Editing an antibody Fv against Fc gamma receptor IIIa

The target, Fc gamma receptor IIIa: MWQLLLPTALLLLVSAGMRTEDLPKAVVFLEPQWYRVLEKDSVTLKCQGAYSPEDNSTQWFHNESLISSQASSYFIDAATVDDSGEYRCQTNLSTLSDPVQLEVHIVPLN

The starting Fv, VH and VL: VH: QITLKESGPTLVKPTQTLTLTCTVSGFSLTGGSVNWIRQPPGKALEWLGVIYSSGNADYNAAFMSRLTITKDNSKNQVVLTMNNMDPVDTATYYCARFNSDLNVLALGYWGQGTLVTVSS VL: DIQMTQSPSSLSASVGDRVTITCKASQDILGDLAWYQQKPGKAPKLLIYDANSLDTGVPDRFSGSGYGTDFTFTISSLQPEDIATYFCQQEYSLPWTFGQGTKLEIK

Numbering is sequential along each chain rather than by an antibody scheme. At the start, VH CDR-H2 meets the target's polar K40, D41 and S42 loop, CDR-H3 covers target W34, R36 and L38, and VL CDR-L3 rests on target V107 and P108. All structures and outcomes here are computed, not measured. Each candidate is made from, and compared with, the template, the best design so far.

Were the binder to carry VH D101E and L105E, how would it fare? Likely better, and this candidate becomes the template. The longer acid at VH 101 still lies against target W34. VH E105 keeps the leucine's contact with target L38 and also reaches V107, while VH S53 loses some packing against target D41. Glutamate may suit these spots by offering a short nonpolar stem with a charged tip, though neither edit can be credited alone.

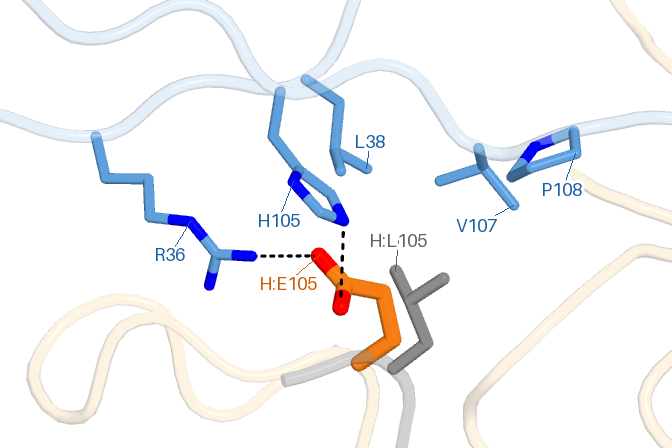
VH L105E near target R36, L38 and V107, with the old side chain gray, the new one orange and target residues blue. These views use one predicted model apiece and draw its polar contacts as dashes; some don't hold up in repeat predictions, and the text doesn't count them.

Are VH T30Y and VL S93K likely to make the binder stickier? No, it is predicted to be far less sticky. In the template, VH T30 grazes target S42 and VL S93 sits against target P108. Larger side chains may crowd these spots, but the candidate has no reliable pose to confirm it.

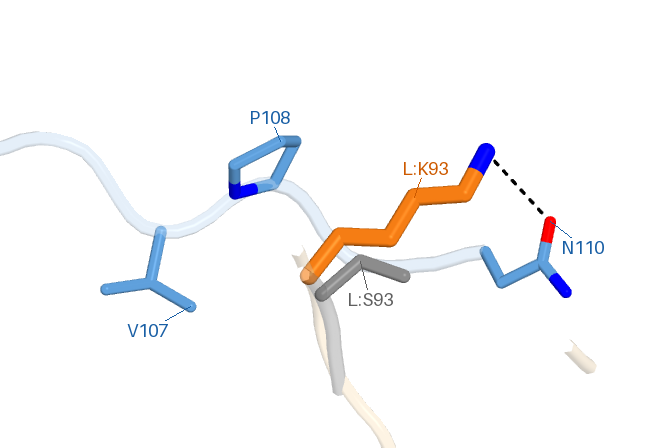
VL S93K beside target V107, P108 and N110.

Are VH S33F and D58I likely to hurt the interaction? Yes, the predicted harm is large. VH D58 forms a salt bridge with target K40 that isoleucine cannot make, and phenylalanine puts a ring where little VH S33 brushes target L38 and D41. Lost charge pairing and crowding are both plausible, although the new contacts are uncertain.

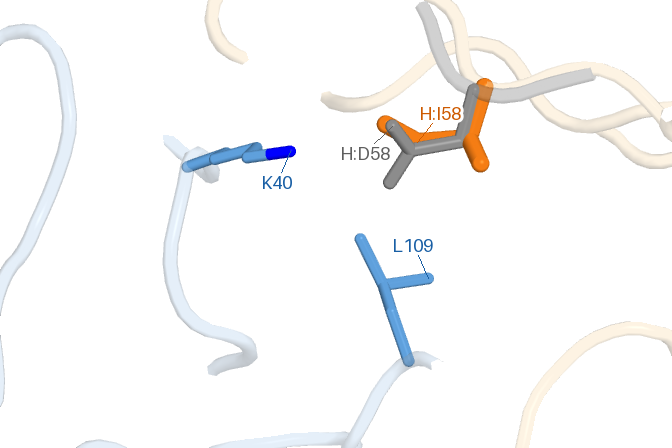
VH D58I, laid onto the template's pose, with target K40 and L109.

What would VH N103G and E105L do to complex formation? They are predicted to leave it about the same, so the template stays. VH N103 lies against target Y35 and R36 and hydrogen-bonds to both, whereas glycine hardly reaches R36. Leucine at VH 105 touches target L38 and V107 as glutamate does. The contacts do not explain why the lost bonds cost so little.

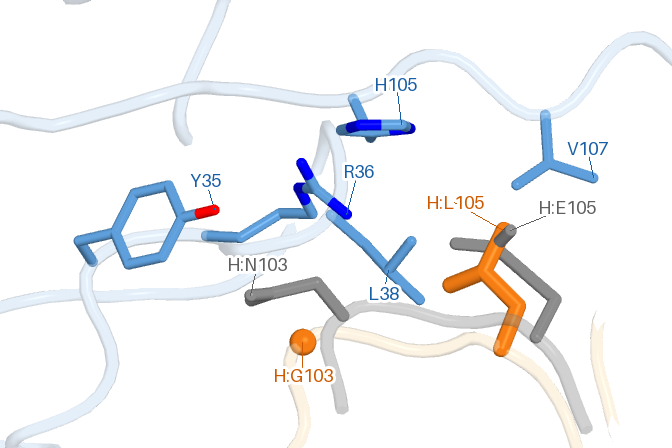
VH E105L and N103G with target Y35, R36, L38 and V107.

Is it true that VH F98Y and VL S93K would cost some binding? True, and the predicted loss is large. VH F98 rests on target L38, a nonpolar contact that an added hydroxyl might disturb. Lysine again replaces the VL serine beside target P108, which makes it a suspect, but it has not been tried alone and no dependable pose emerges.

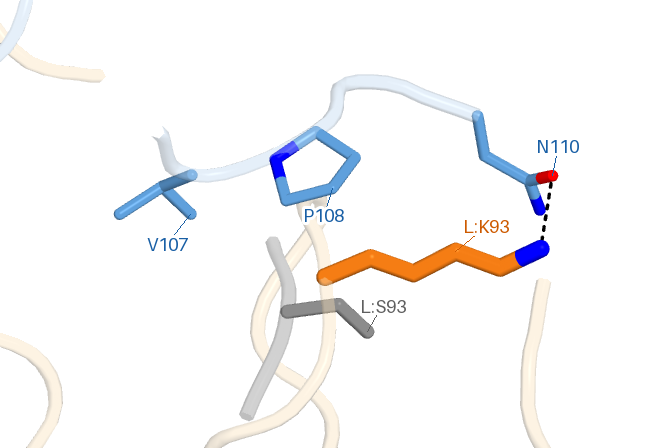
VL S93K with target V107, P108 and N110.

Would VH E101L and N103F help or hurt? Hurt, by prediction. In the template, VH E101 leans on target W34, and VH N103 hydrogen-bonds to target Y35 and, through backbone, to R36. Both replacements are nonpolar, and phenylalanine has no side-chain group for the Y35 bond. Yet the glycine candidate also lacks that bond, so with this pose uncertain the cause stays open.

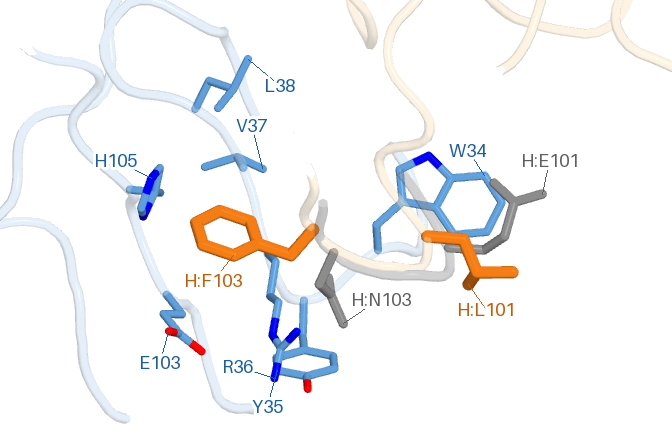
VH N103F and E101L near target W34, Y35 and R36.

How would a binder carrying VH S54N and E105L fare? Likely far worse than the template, and its placement is unreliable. VH S54 hydrogen-bonds to the backbone of target K40 and nestles against A78, a fit the longer asparagine may spoil. Since leucine at VH 105 is tolerated in another pairing, suspicion falls mainly on VH S54N.

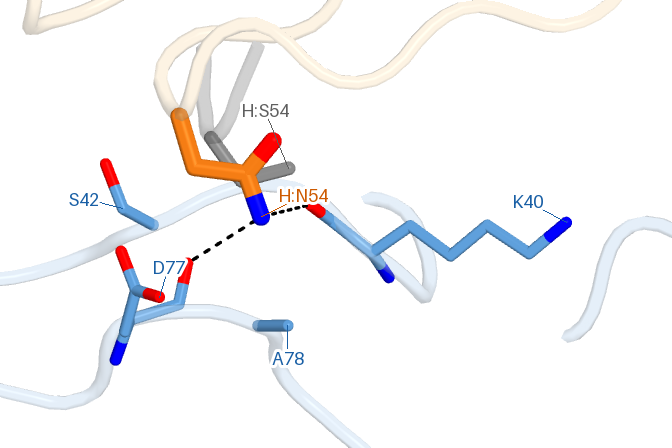
VH S54N among target K40, S42, D77 and A78.

Should VH S33G and VL L94Q make the binder stickier? No, likely less sticky. Glycine at VH 33 gives up a faint contact with target L38 and still brushes D41. VL Q94 keeps the leucine's contacts with target V107 and L109, and its backbone bonds to N110 as well as P108. The contacts offer no clear cause, though a polar amide may suit these nonpolar neighbors less well.

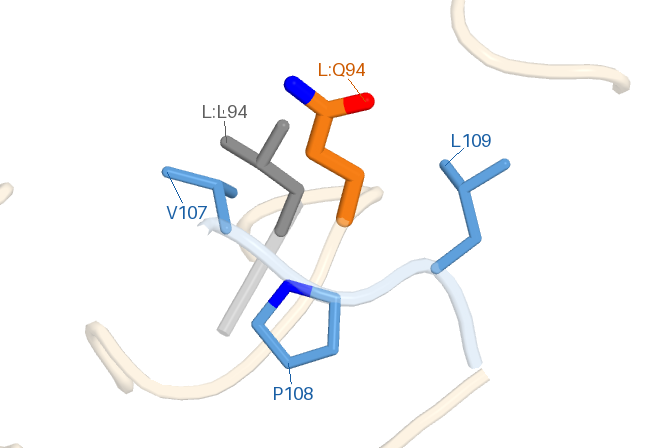
VL L94Q against target V107, P108 and L109.

Is VL W96F likely to hurt the interaction? No, it is predicted to help, and the edit joins the template. Both rings lie against target V107. As the only edit, it earns the credit. The smaller ring may fit more comfortably beside the valine, but the unchanged contact does not establish why.

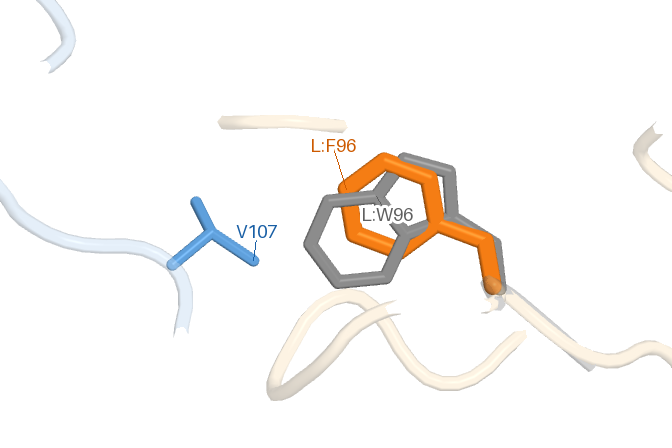
VL W96F beside target V107.

How would VH N103Y and VL L94Y affect complex formation? They are predicted to favor it, and both enter the template. VH Y103 keeps the contacts with target Y35 and R36, including the backbone hydrogen bond, and extends to W34. VL Y94 still covers target V107 and L109 and pairs its backbone with P108 and N110. Broad rings may improve packing, although their separate contributions are unknown.

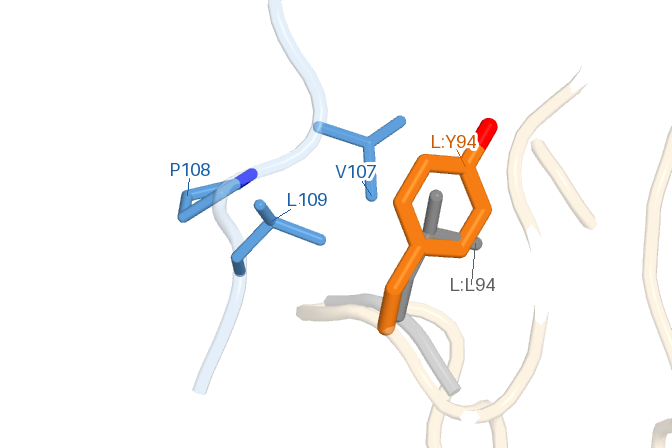
VL L94Y against target V107, P108 and L109.

Would VH Y52I, D58G and Y103H cost the binder some of its hold? Yes, binding is predicted to weaken, and the pose changes. VH Y52 spans target L38, K40 and D41, while isoleucine meets D41 and S42. Glycine at VH 58 loses the salt bridge to target K40. VH H103 leaves the target's W34 to R36 stretch and hydrogen-bonds to Y74 and F75. Removing both grips on that lysine may let the binder shift.

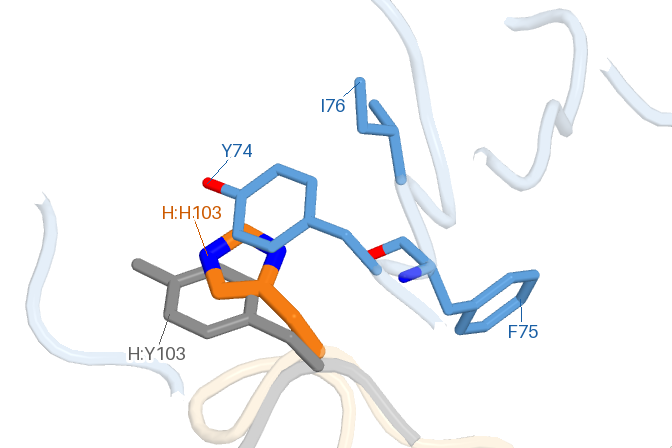
VH Y103H with target Y74, F75 and I76, the old binder laid onto the new pose.

Would VH S100L and VL F96Y help or hurt? They are predicted to hurt badly. VH 100 moves from target W34 to L38, and VL 96 from target V107 to P108. The unedited VH E105 loses its contact with target V107 and the salt bridge it makes to R36 in this template. The added bulk or hydroxyl seems to disturb neighboring contacts.

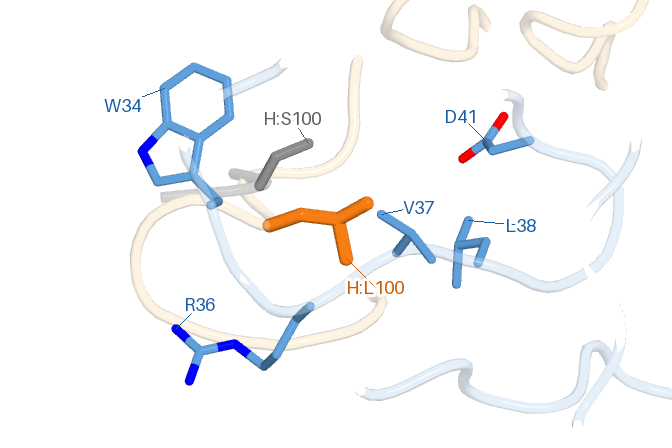
VH S100L among target W34, R36, L38 and D41.

Were the binder given VH E101Y and V104N, how would it fare? Likely far worse. VH 101 still lies against target W34, and VH 104 still only skims target R36, so the contacts do not explain the drop. Losing a negative charge or altering the shape of CDR-H3 are possibilities.

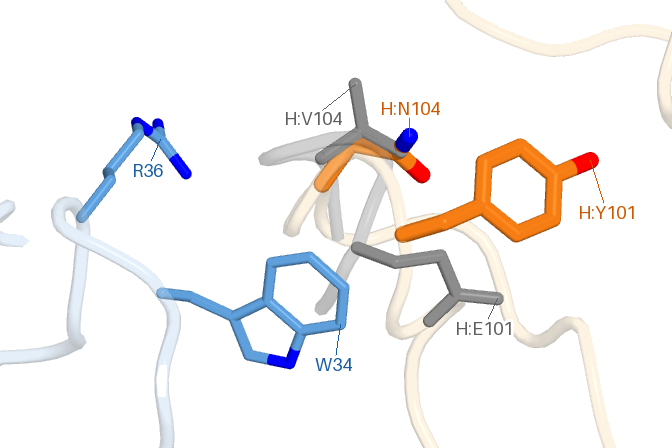
VH E101Y and V104N with target W34 and R36.

Are VH S53T, R97E and Y103F likely to make the binder stickier? No, likely far less sticky, with no trustworthy pose. VH S53 hydrogen-bonds to target D41 and the S42 backbone, an arrangement that threonine's methyl could upset. VH R97 only grazes target W34, but reversing its charge might unsettle CDR-H3. VH 103, which lies along target W34, Y35 and R36 in the template, loses its hydroxyl. Any of these could contribute.

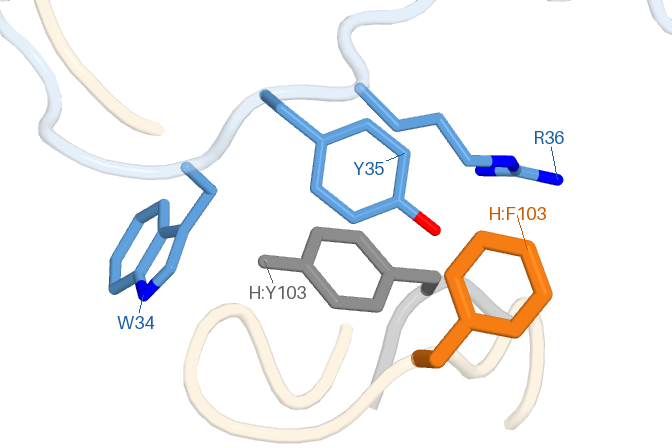
VH Y103F, laid onto the template's pose, with target W34, Y35 and R36.

What would VH G32Y, A57T and Y103N do to complex formation? They are predicted to favor it, and all three are kept. VH G32 has no lasting target contact, whereas tyrosine lies against target P32 and W34 and hydrogen-bonds to W34. VH T57 gains a light touch on target K40. VH N103 gives up target W34 but keeps Y35 and R36. The new ring against proline and tryptophan is the likeliest source of the gain, though no candidate isolates it.

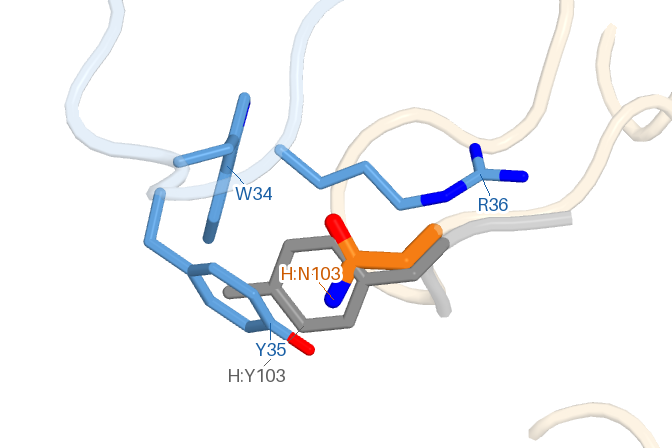
VH Y103N beside target W34, Y35 and R36.

This candidate is the best overall and is predicted to bind far better than the start. It carries VH G32Y, A57T, D101E and L105E with VL L94Y and W96F.

Its sequence: VH: QITLKESGPTLVKPTQTLTLTCTVSGFSLTGYSVNWIRQPPGKALEWLGVIYSSGNTDYNAAFMSRLTITKDNSKNQVVLTMNNMDPVDTATYYCARFNSELNVEALGYWGQGTLVTVSS VL: DIQMTQSPSSLSASVGDRVTITCKASQDILGDLAWYQQKPGKAPKLLIYDANSLDTGVPDRFSGSGYGTDFTFTISSLQPEDIATYFCQQEYSYPFTFGQGTKLEIK

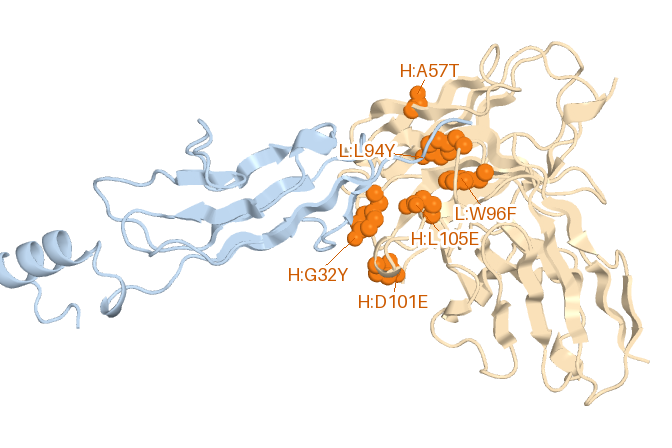
The whole final complex, target pale blue and binder pale orange, with side chains that differ from the start as orange spheres.

What does this target want from a binder? At its K40 to S42 loop, the predictions favor small hydrogen-bonding serines at VH 33, 53 and 54, tyrosine at VH 52, and an acid at VH 58 to pair with the lysine. Around target P32 to L38, they favor tyrosine at VH 32, phenylalanine at VH 98, serine at VH 100 and glutamates at VH 101 and 105, the latter pairing with target R36. VH 103 accepts asparagine or tyrosine, both keeping the backbone bond to that arginine. Along target V107 to N110, they favor serine at VL 93, tyrosine at VL 94 and phenylalanine at VL 96, the only preference tested alone.

The predictions disfavor candidates that enlarge the interface serines, remove the acid facing target K40, replace VH E101 with leucine or tyrosine, or add a hydroxyl to VH F98 or VL F96. Each of these cautions rests on edits made in combination.